# Reading a nanobody interface on a CheY-like protein

K96 is the residue to notice first. It is a lysine on a helix of a CheY-like chemotaxis protein from Flavobacterium, and it stands out as a positive charge among nonpolar neighbors: A92, M95 and I99 on the same helix, I104 on the adjoining loop, and Y107 on a strand. Beyond that strand lies a second helix, running from E116 to L124. The binder is a nanobody, a single antibody domain that makes contact mainly through three loops, CDR1, CDR2 and CDR3.

Every structure and every outcome described here is computed, not measured. Residues are numbered sequentially along each chain shown.

Target (possibly one domain of the full protein): MLYRNILLIDDDREDAELFMEAVDQLNKNILLRWESSPQTALEELRGSDKLPELIFLDYNMPRINGLELLVSLKNDARLKDIPVVMISTPSADFMKSKIGQHNILAYISKPNSFGELLSQLDSLLQP

Starting nanobody: QVQLVESGGGLVQPGRSLRLSCAASGYINIIFALAWYRQAPGKQRELVASINFADSTDYADSVKGRFTISRDNGKNTVYLQMNSLKPEDTAVYYCNVFLTEYWGQGTQVTVSS

A model of the two together, with the target as the first chain:
Amino acid sequence: MLYRNILLIDDDREDAELFMEAVDQLNKNILLRWESSPQTALEELRGSDKLPELIFLDYNMPRINGLELLVSLKNDARLKDIPVVMISTPSADFMKSKIGQHNILAYISKPNSFGELLSQLDSLLQP
Amino acid sequence: QVQLVESGGGLVQPGRSLRLSCAASGYINIIFALAWYRQAPGKQRELVASINFADSTDYADSVKGRFTISRDNGKNTVYLQMNSLKPEDTAVYYCNVFLTEYWGQGTQVTVSS
Repeated sequence: MLYRNILLIDDDREDAELFMEAVDQLNKNILLRWESSPQTALEELRGSDKLPELIFLDYNMPRINGLELLVSLKNDARLKDIPVVMISTPSADFMKSKIGQHNILAYISKPNSFGELLSQLDSLLQP
Repeated sequence: QVQLVESGGGLVQPGRSLRLSCAASGYINIIFALAWYRQAPGKQRELVASINFADSTDYADSVKGRFTISRDNGKNTVYLQMNSLKPEDTAVYYCNVFLTEYWGQGTQVTVSS
């Protein structure tokens, strides 16, 4: 995986801070940005000349959930080809019916520990 | 980095079947979109089949109706069932998570009389 410019969209500050700490500990020369607002993230993506190479997207966000944001990304001609990793607590089976034919790179069940988070990110990100 | 191990190749006669396996151990809480590729000597590597998170599949025209990609429930083990094999299917077959620069050894499939 050769992703260096990565966007995290997650409205949960505690989860986002753990994610950022995990990326720092992996020491993989990655530029990570965090956006807590899905509405702001979408506006910035639509207006930006420089797009992220990978989006990590949390499903459980109260106003615009991650599926609604995923659909918005996939319906936009500039944004649809950006790889998306979905992160969520719902079961994989539940999410399969919701995601349908939309292509995502991977689905991650939220980890039970920081060590598991490190392992998940290490497997998805370049050395 | 993701480590995927291909297996199940071999030498078979035309018209026979093989089942290839692609295994990623230790990724219980991650479900990848995975694909099978193949490369014959002197040719470019080509996409053969893919399976996304929701088990939606896609196939190269040259293998439609003969090859089937599938995934074990709750696992990152993906299979390629290859039926009605032809000599032109002879190649090294690779399994990969999209867009990696590093390829494993693959598994050799040889279809010969």

In the starting model, CDR1 lies along the target strand, and the backbones of its N29, I31 and A33 pair with those of S109, Y107 and L105. From CDR2, F53 fills the nonpolar patch around K96, while D55 forms a salt bridge with K96 itself. In CDR3, F98 rests against L105. This design is the first template. Each variant below is compared with the template of the moment, which changes only when a variant is predicted to be better.

## N52Y with E101G

The predicted effect of N52Y and E101G together on binding is strongly favorable, and the pair becomes the new template. In CDR2, N52 hydrogen-bonds target N103; Y52 packs against N103 instead, and nearby S56 now supplies a hydrogen bond to it. In CDR3, E101 has no steady partner, and G101 only grazes target L2. Tyrosine's larger aromatic surface may suit the N103 loop, but the two replacements are not separated here.

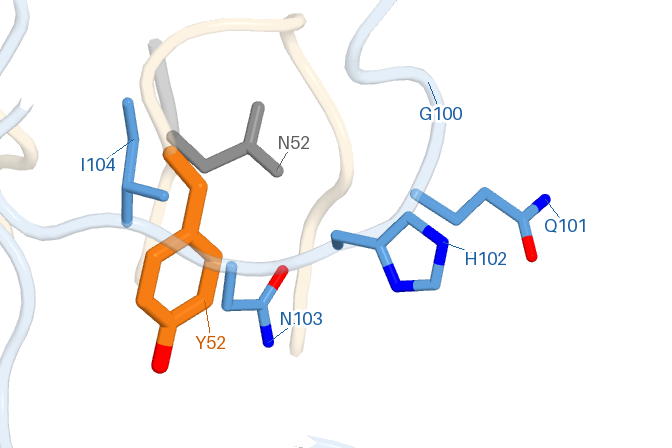
N52Y beside target residues G100 to I104, with the old side chain in gray, the new one in orange and the target in blue. Only one of the repeated predictions is pictured each time, with dashes for its possible hydrogen bonds; some don't hold up in repeat predictions, and the text doesn't count them.

## I31Y with Y52I

With the template as the baseline, I31Y and Y52I together are predicted to lower affinity for the target greatly. The template stays. Before the change, the backbone of I31 in CDR1 pairs with that of target Y107, and Y52 in CDR2 packs on N103. Afterwards the model cannot place the binder with confidence, so there are no reliable new contacts to interpret. Y52I does remove an aromatic ring, but the blame cannot be divided between the two positions.

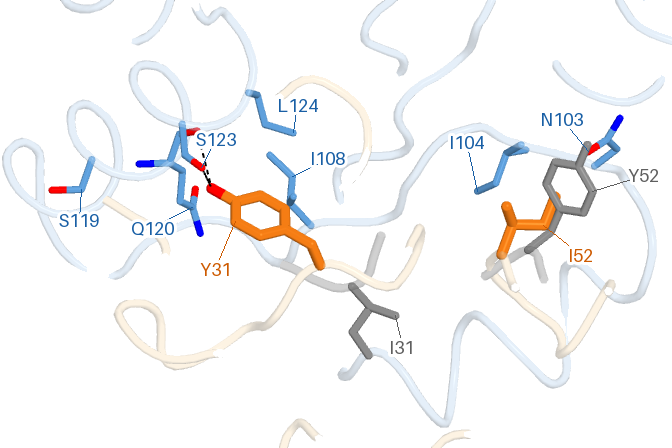
I31Y and Y52I, with target residues including N103, I108, Q120 and L124.

## F32L with A33P

F32L with A33P: probably a much worse binder, by prediction. The template is kept. Both residues are in CDR1. F32 packs on target L124, whereas L32 makes only light contact with L105, A106 and L124. A33 pairs its backbone with L105 and also packs on it; P33 keeps the packing but loses the hydrogen bond. Proline has no backbone N–H to offer, a likely reason for that loss. Binder Y27 gains packing on S123, while F98 loses its hold on L105.

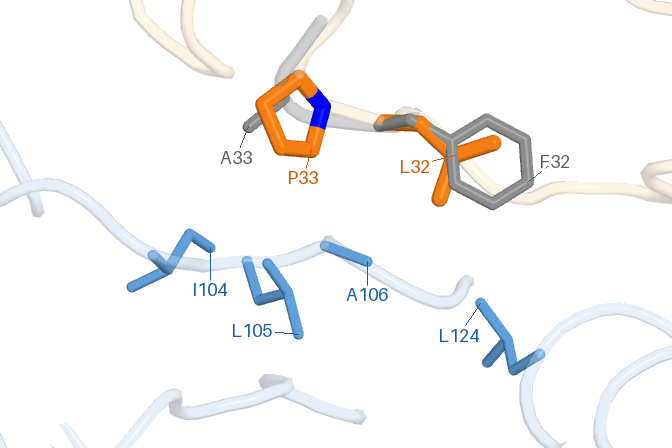
F32L and A33P near target residues I104, L105, A106 and L124.

## F98L

Binding-wise, the F98L variant is predicted to be improved, and it becomes the template. In CDR3, F98 packs on target L105, while L98 touches the same residue only lightly. The neighboring L99 gains a backbone hydrogen bond to Y3. Leucine keeps the nonpolar character in a smaller side chain, which may suit this spot. Because this is a single replacement, the predicted gain belongs to it.

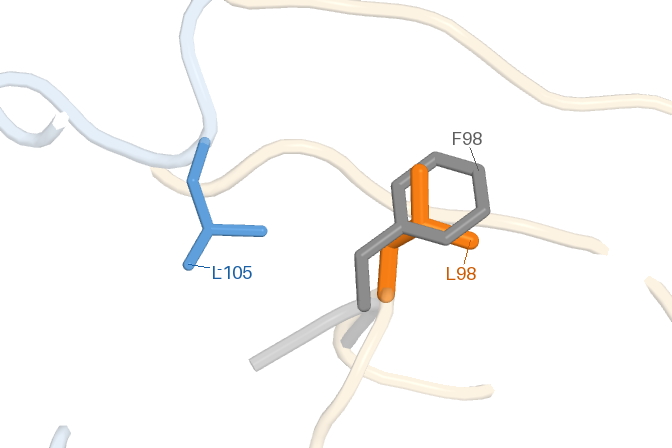
F98L at target residue L105.

## F32H

Tagged F32H, the binder is now expected to bind the target about as readily as before, so the template does not change. F32 in CDR1 packs on target L124; H32 packs on A106 instead. Y27 gains packing on S123, but framework residue R71 now sits close to K96, placing two positive charges near each other. Gains and losses may roughly cancel. On its own, this exchange of a phenylalanine for a more polar ring appears to be tolerated.

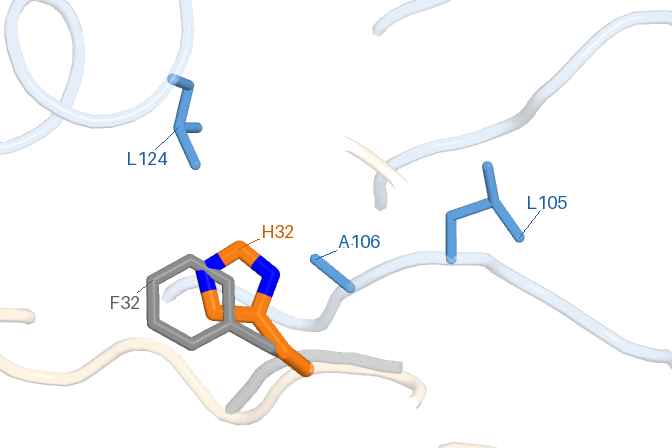
F32H with target residues L105, A106 and L124.

## Y52N with G101E

Modeling suggests that, with Y52N and G101E, the binder loses much of its affinity for the target. The template stays. These replacements restore the starting residues at both positions, now beside L98. Y52 packs on target N103, whereas N52 only brushes G100, H102, N103 and I104, and the hydrogen bond from S56 to N103 disappears. Neither G101 nor E101 has a steady target contact. The smaller asparagine offers less surface than tyrosine, a plausible part of the loss.

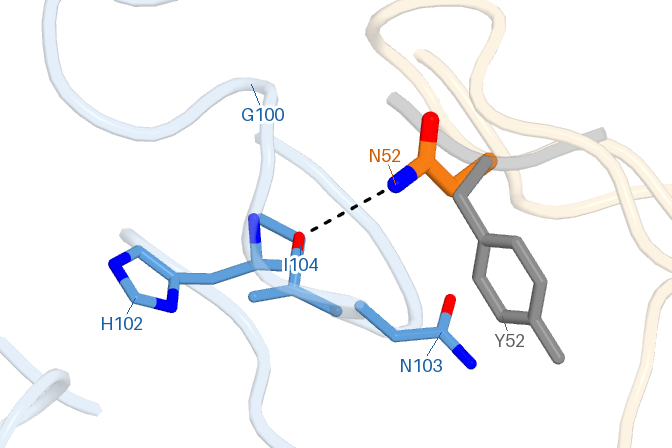
Y52N beside target residues G100, H102, N103 and I104.

## Y52D

The predicted effect of Y52D on binding is strongly detrimental, and the template is retained. This time position 52 changes alone. In place of tyrosine's packing on target N103, D52 makes only slight contact with H102, N103 and I104. S56 again loses its hydrogen bond to N103, although the backbone of G26 gains one to S123. A short, charged side chain probably cannot replace the aromatic surface.

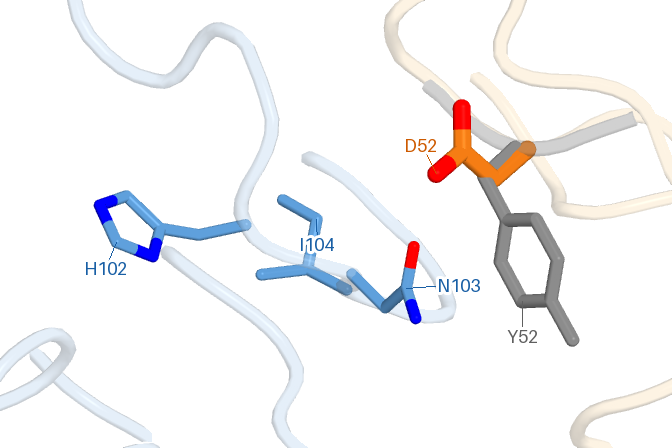
Y52D beside target residues H102, N103 and I104.

## I28T with I30S

With the template as the baseline, I28T and I30S together are predicted to lower affinity for the target greatly. They are not carried forward. I28 in CDR1 packs on target E116 and makes a backbone hydrogen bond to Q120; T28 has no steady contact. I30 packs on I108, Q120 and L124, but S30 reaches only I108. N29 loses its hydrogen bond to E116 and A54 its packing on K96, while F32 gains packing on A106. Both new side chains are smaller and more polar, which probably weakens the nonpolar contact.

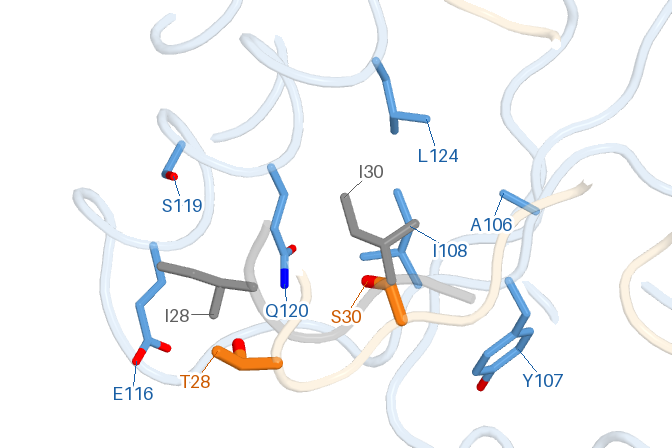
I28T and I30S with target residues including I108, E116, Q120 and L124.

## G26T with G101R

G26T with G101R: probably a much worse binder, by prediction. The template stays. G26, at the start of CDR1, lightly touches target S123, and T26 has no steady contact. In CDR3, G101 contacts nothing steadily, whereas the side chain of R101 hydrogen-bonds the backbone of P127, the last target residue, and packs on it. Meanwhile I28 loses both its packing on E116 and its backbone hydrogen bond to Q120. The added contacts at P127 evidently do not rescue the prediction, and the pair cannot be untangled.

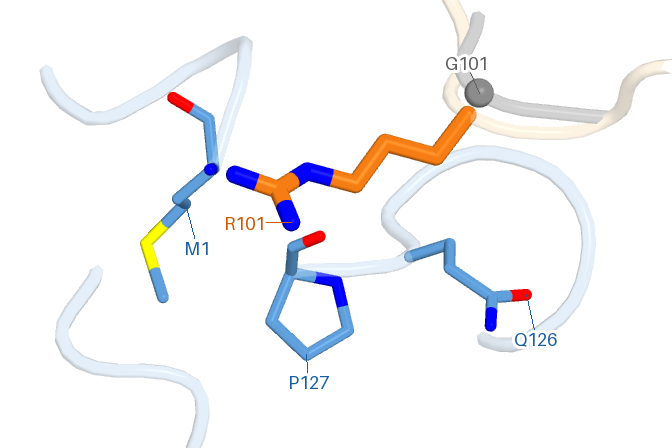
G101R with target residues M1, Q126 and P127.

## F53Y

Binding-wise, the F53Y variant is predicted to be greatly impaired, and the template is kept. F53 in CDR2 packs on target residues A92, M95, K96, I99, I104 and Y107. Y53 keeps all of these except A92, and its side chain adds hydrogen bonds to the backbones of A92 and K96. The contact list alone therefore does not explain so large a loss. One possibility is that the added polar hydroxyl is poorly suited to a largely nonpolar pocket.

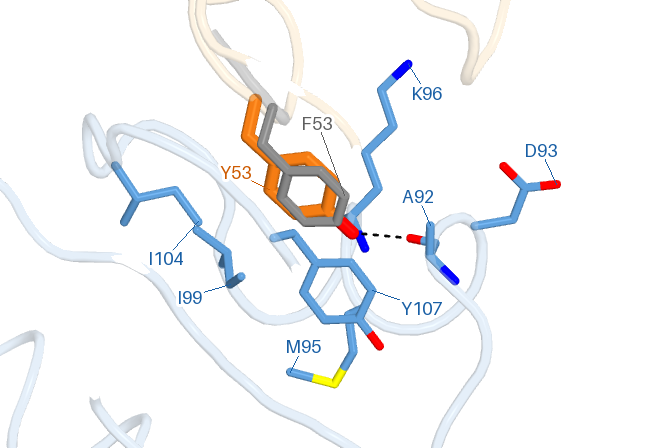
F53Y among target residues including A92, M95, K96, I99, I104 and Y107.

## Y52R with L99I

Tagged Y52R and L99I, the binder is now expected to bind the target far less readily. The template is unchanged. In CDR2, R52 still packs on target N103 as Y52 does, but the S56 hydrogen bond to N103 is lost. In CDR3, L99 makes a backbone hydrogen bond to Y3 and packs on Y3 and L105; I99 keeps only the packing on L105. The backbone of G26 gains a hydrogen bond to S123. Arginine lacks tyrosine's aromatic ring, which may matter, though L99I may contribute as well.

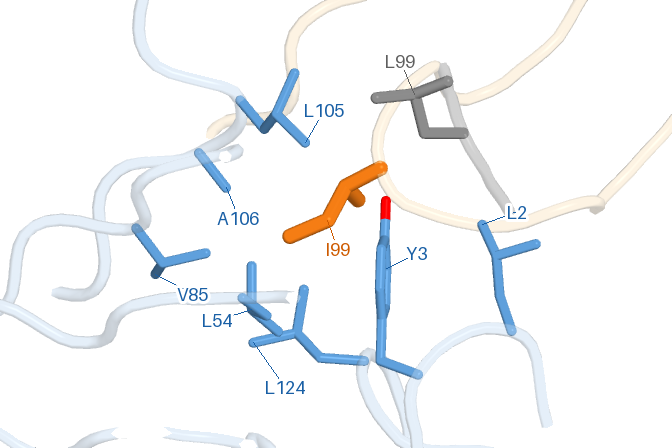
L99I with target residues including L2, Y3 and L105.

## N29D with Y52D

Modeling suggests that, with N29D and Y52D, the binder loses much of its affinity for the target. Neither replacement is carried forward. In CDR1, N29 pairs its backbone with target S109, packs on that residue and hydrogen-bonds E116. Y52 packs on N103. The variant has no dependable modeled placement, so what D29 and D52 would touch is unknown. D29 would bring a negative charge toward acidic E116, a plausible source of repulsion, but Y52D alone already carries a large predicted loss.

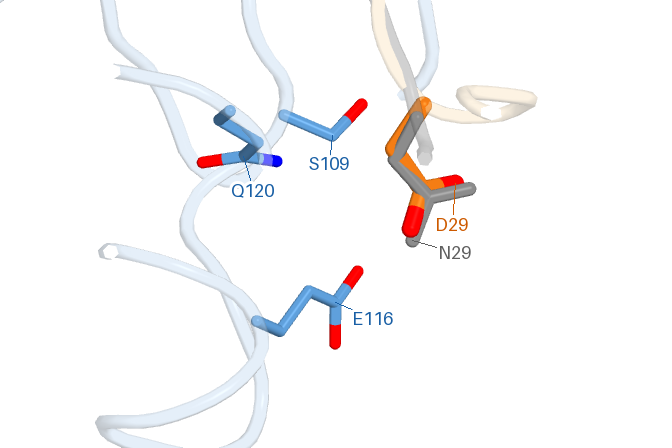
N29D with target residues S109, E116 and Q120.

## I31E with L99G

The predicted effect of I31E and L99G together on binding is favorable, and the pair enters the template. In CDR1, E31 keeps the backbone pairing with target Y107 and adds a salt bridge to K96, while D55 gives up its own. In CDR3, G99 keeps the backbone hydrogen bond to Y3 but not the packing of L99 on Y3 and L105; L98 now packs on L105. I30 loses contact with L124. Opposite charges attract, so E31 may suit K96 well, but the gain cannot be assigned to either replacement alone.

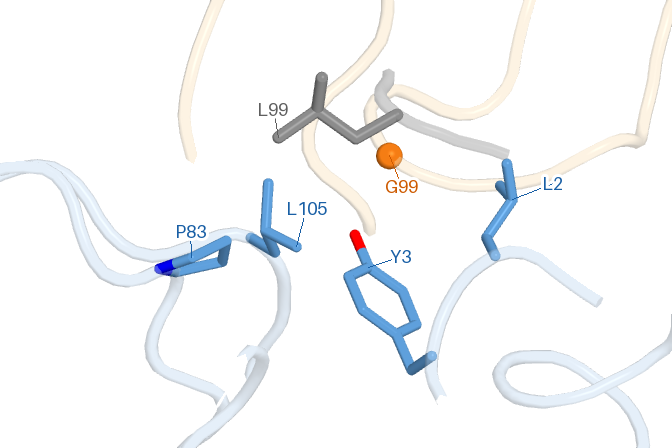
L99G with target residues L2, Y3, P83 and L105.

## N29V with A54H

With the template as the baseline, N29V and A54H together are predicted to lower affinity for the target greatly. The template stays. N29 pairs its backbone with target S109 and hydrogen-bonds E116; A54 in CDR2 lightly touches K96, I99 and G100. No trustworthy arrangement emerges for the variant, so its contacts cannot be compared. Valine's nonpolar side chain cannot hydrogen-bond E116, which may contribute, but the part played by the bulkier H54 remains unknown.

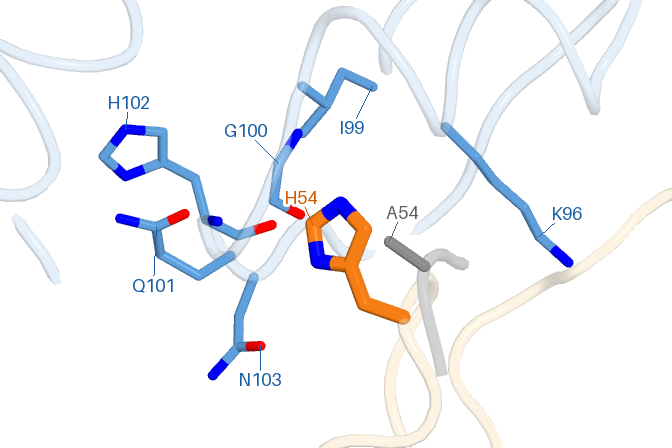
A54H with target residues including K96, I99 and G100.

## G26P with Y102V

G26P with Y102V: probably a worse binder, by prediction. The template is retained. G26 lightly touches target S123, and P26 has no steady contact. In CDR3, the side chain of Y102 hydrogen-bonds the backbone of D122 and packs on S123 and Q126; V102 only skims S123. E31 gains packing on A92, while I28 loses its packing on E116. Valine is smaller and has no hydroxyl, which probably accounts for the contacts lost at position 102, if not for the whole outcome.

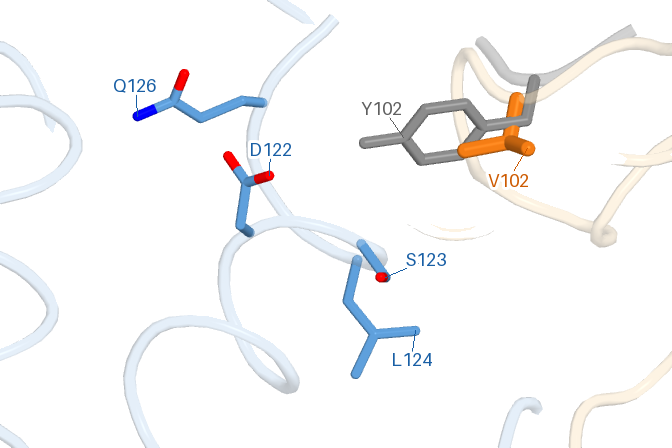
Y102V with target residues D122, S123, L124 and Q126.

## I30Y with Y102Q

Binding-wise, the variant with I30Y and Y102Q is predicted to be greatly impaired, so the template remains. I30 packs on target I108 and Q120. Y30 keeps both, adds S123 and L124, and its side chain hydrogen-bonds the backbone of L124. N29 also gains contacts with Q120. Against this, Q102 has none of the steady contacts of Y102, V2 loses S123, and I28 loses both E116 and Q120. Loss of the aromatic ring at position 102 may outweigh the gains, but the pair leaves this open.

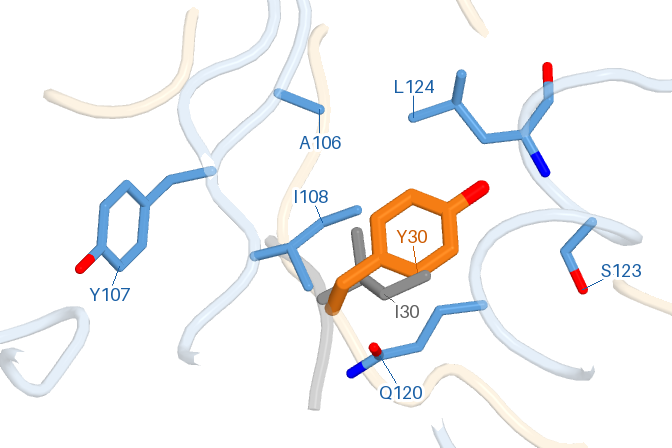
I30Y with target residues including I108, Q120, S123 and L124.

## L98F with G99S

Tagged L98F and G99S, the binder is now expected to bind the target far less readily. The template stands. Both residues are in CDR3. F98 still packs on target L105, as L98 does. G99 makes a backbone hydrogen bond to Y3, whereas S99 only lightly touches Y3 and L105. Y102 loses its hydrogen bond to D122 and its packing on S123. The bulkier phenylalanine may disturb this loop, though G99S could be equally responsible.

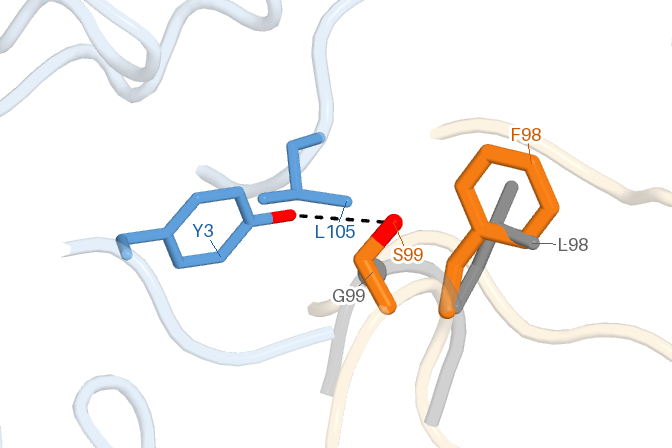
L98F and G99S with target residues Y3 and L105.

## The best design and what this target wants

The best design carries N52Y, E101G, F98L, I31E and L99G, and is predicted to be far better than the starting nanobody.

Best nanobody: QVQLVESGGGLVQPGRSLRLSCAASGYINIEFALAWYRQAPGKQRELVASIYFADSTDYADSVKGRFTISRDNGKNTVYLQMNSLKPEDTAVYYCNVLGTGYWGQGTQVTVSS

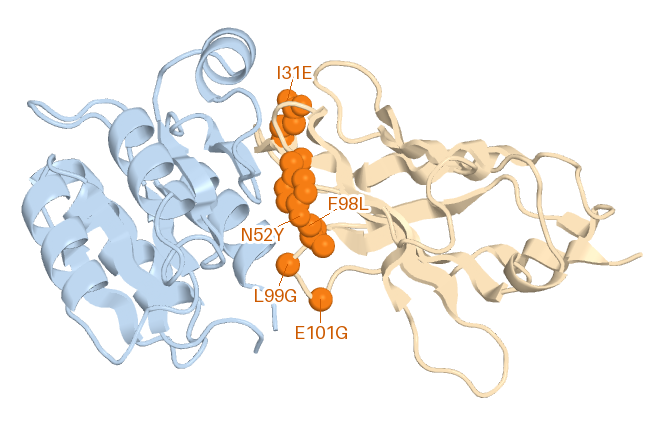
The whole complex, with the target in pale blue, the binder in pale orange and the side chains that differ from the start as orange spheres.

The predictions favor a CDR1 that stays paired with the target strand. N29 meets S109 and E116, and both aspartate and valine there accompany large predicted losses, though always with a second replacement. At 31, glutamate can face K96 while its backbone holds Y107. A33 is best left able to pair with L105, which argues against proline. Nonpolar side chains at 28 and 30 suit the second helix; small polar ones are disfavored as a pair. Position 32 appears more forgiving, since histidine alone is roughly neutral.

In CDR2, the clearest preferences are phenylalanine at 53, where even tyrosine costs much, and tyrosine at 52, where aspartate alone is strongly disfavored. Asparagine, isoleucine and arginine at 52 also fare badly, but in combinations.

In CDR3, leucine at 98 is favored over phenylalanine beside L105. Glycine at 99 is compatible with the backbone link to Y3, and tyrosine at 102 reaches the end of the second helix. Glycine at 101 occurs in the best design, while charged residues there appear only in losing pairs. The broader caution is that added contacts do not guarantee a better prediction: F53Y gains hydrogen bonds and is still expected to bind far less well.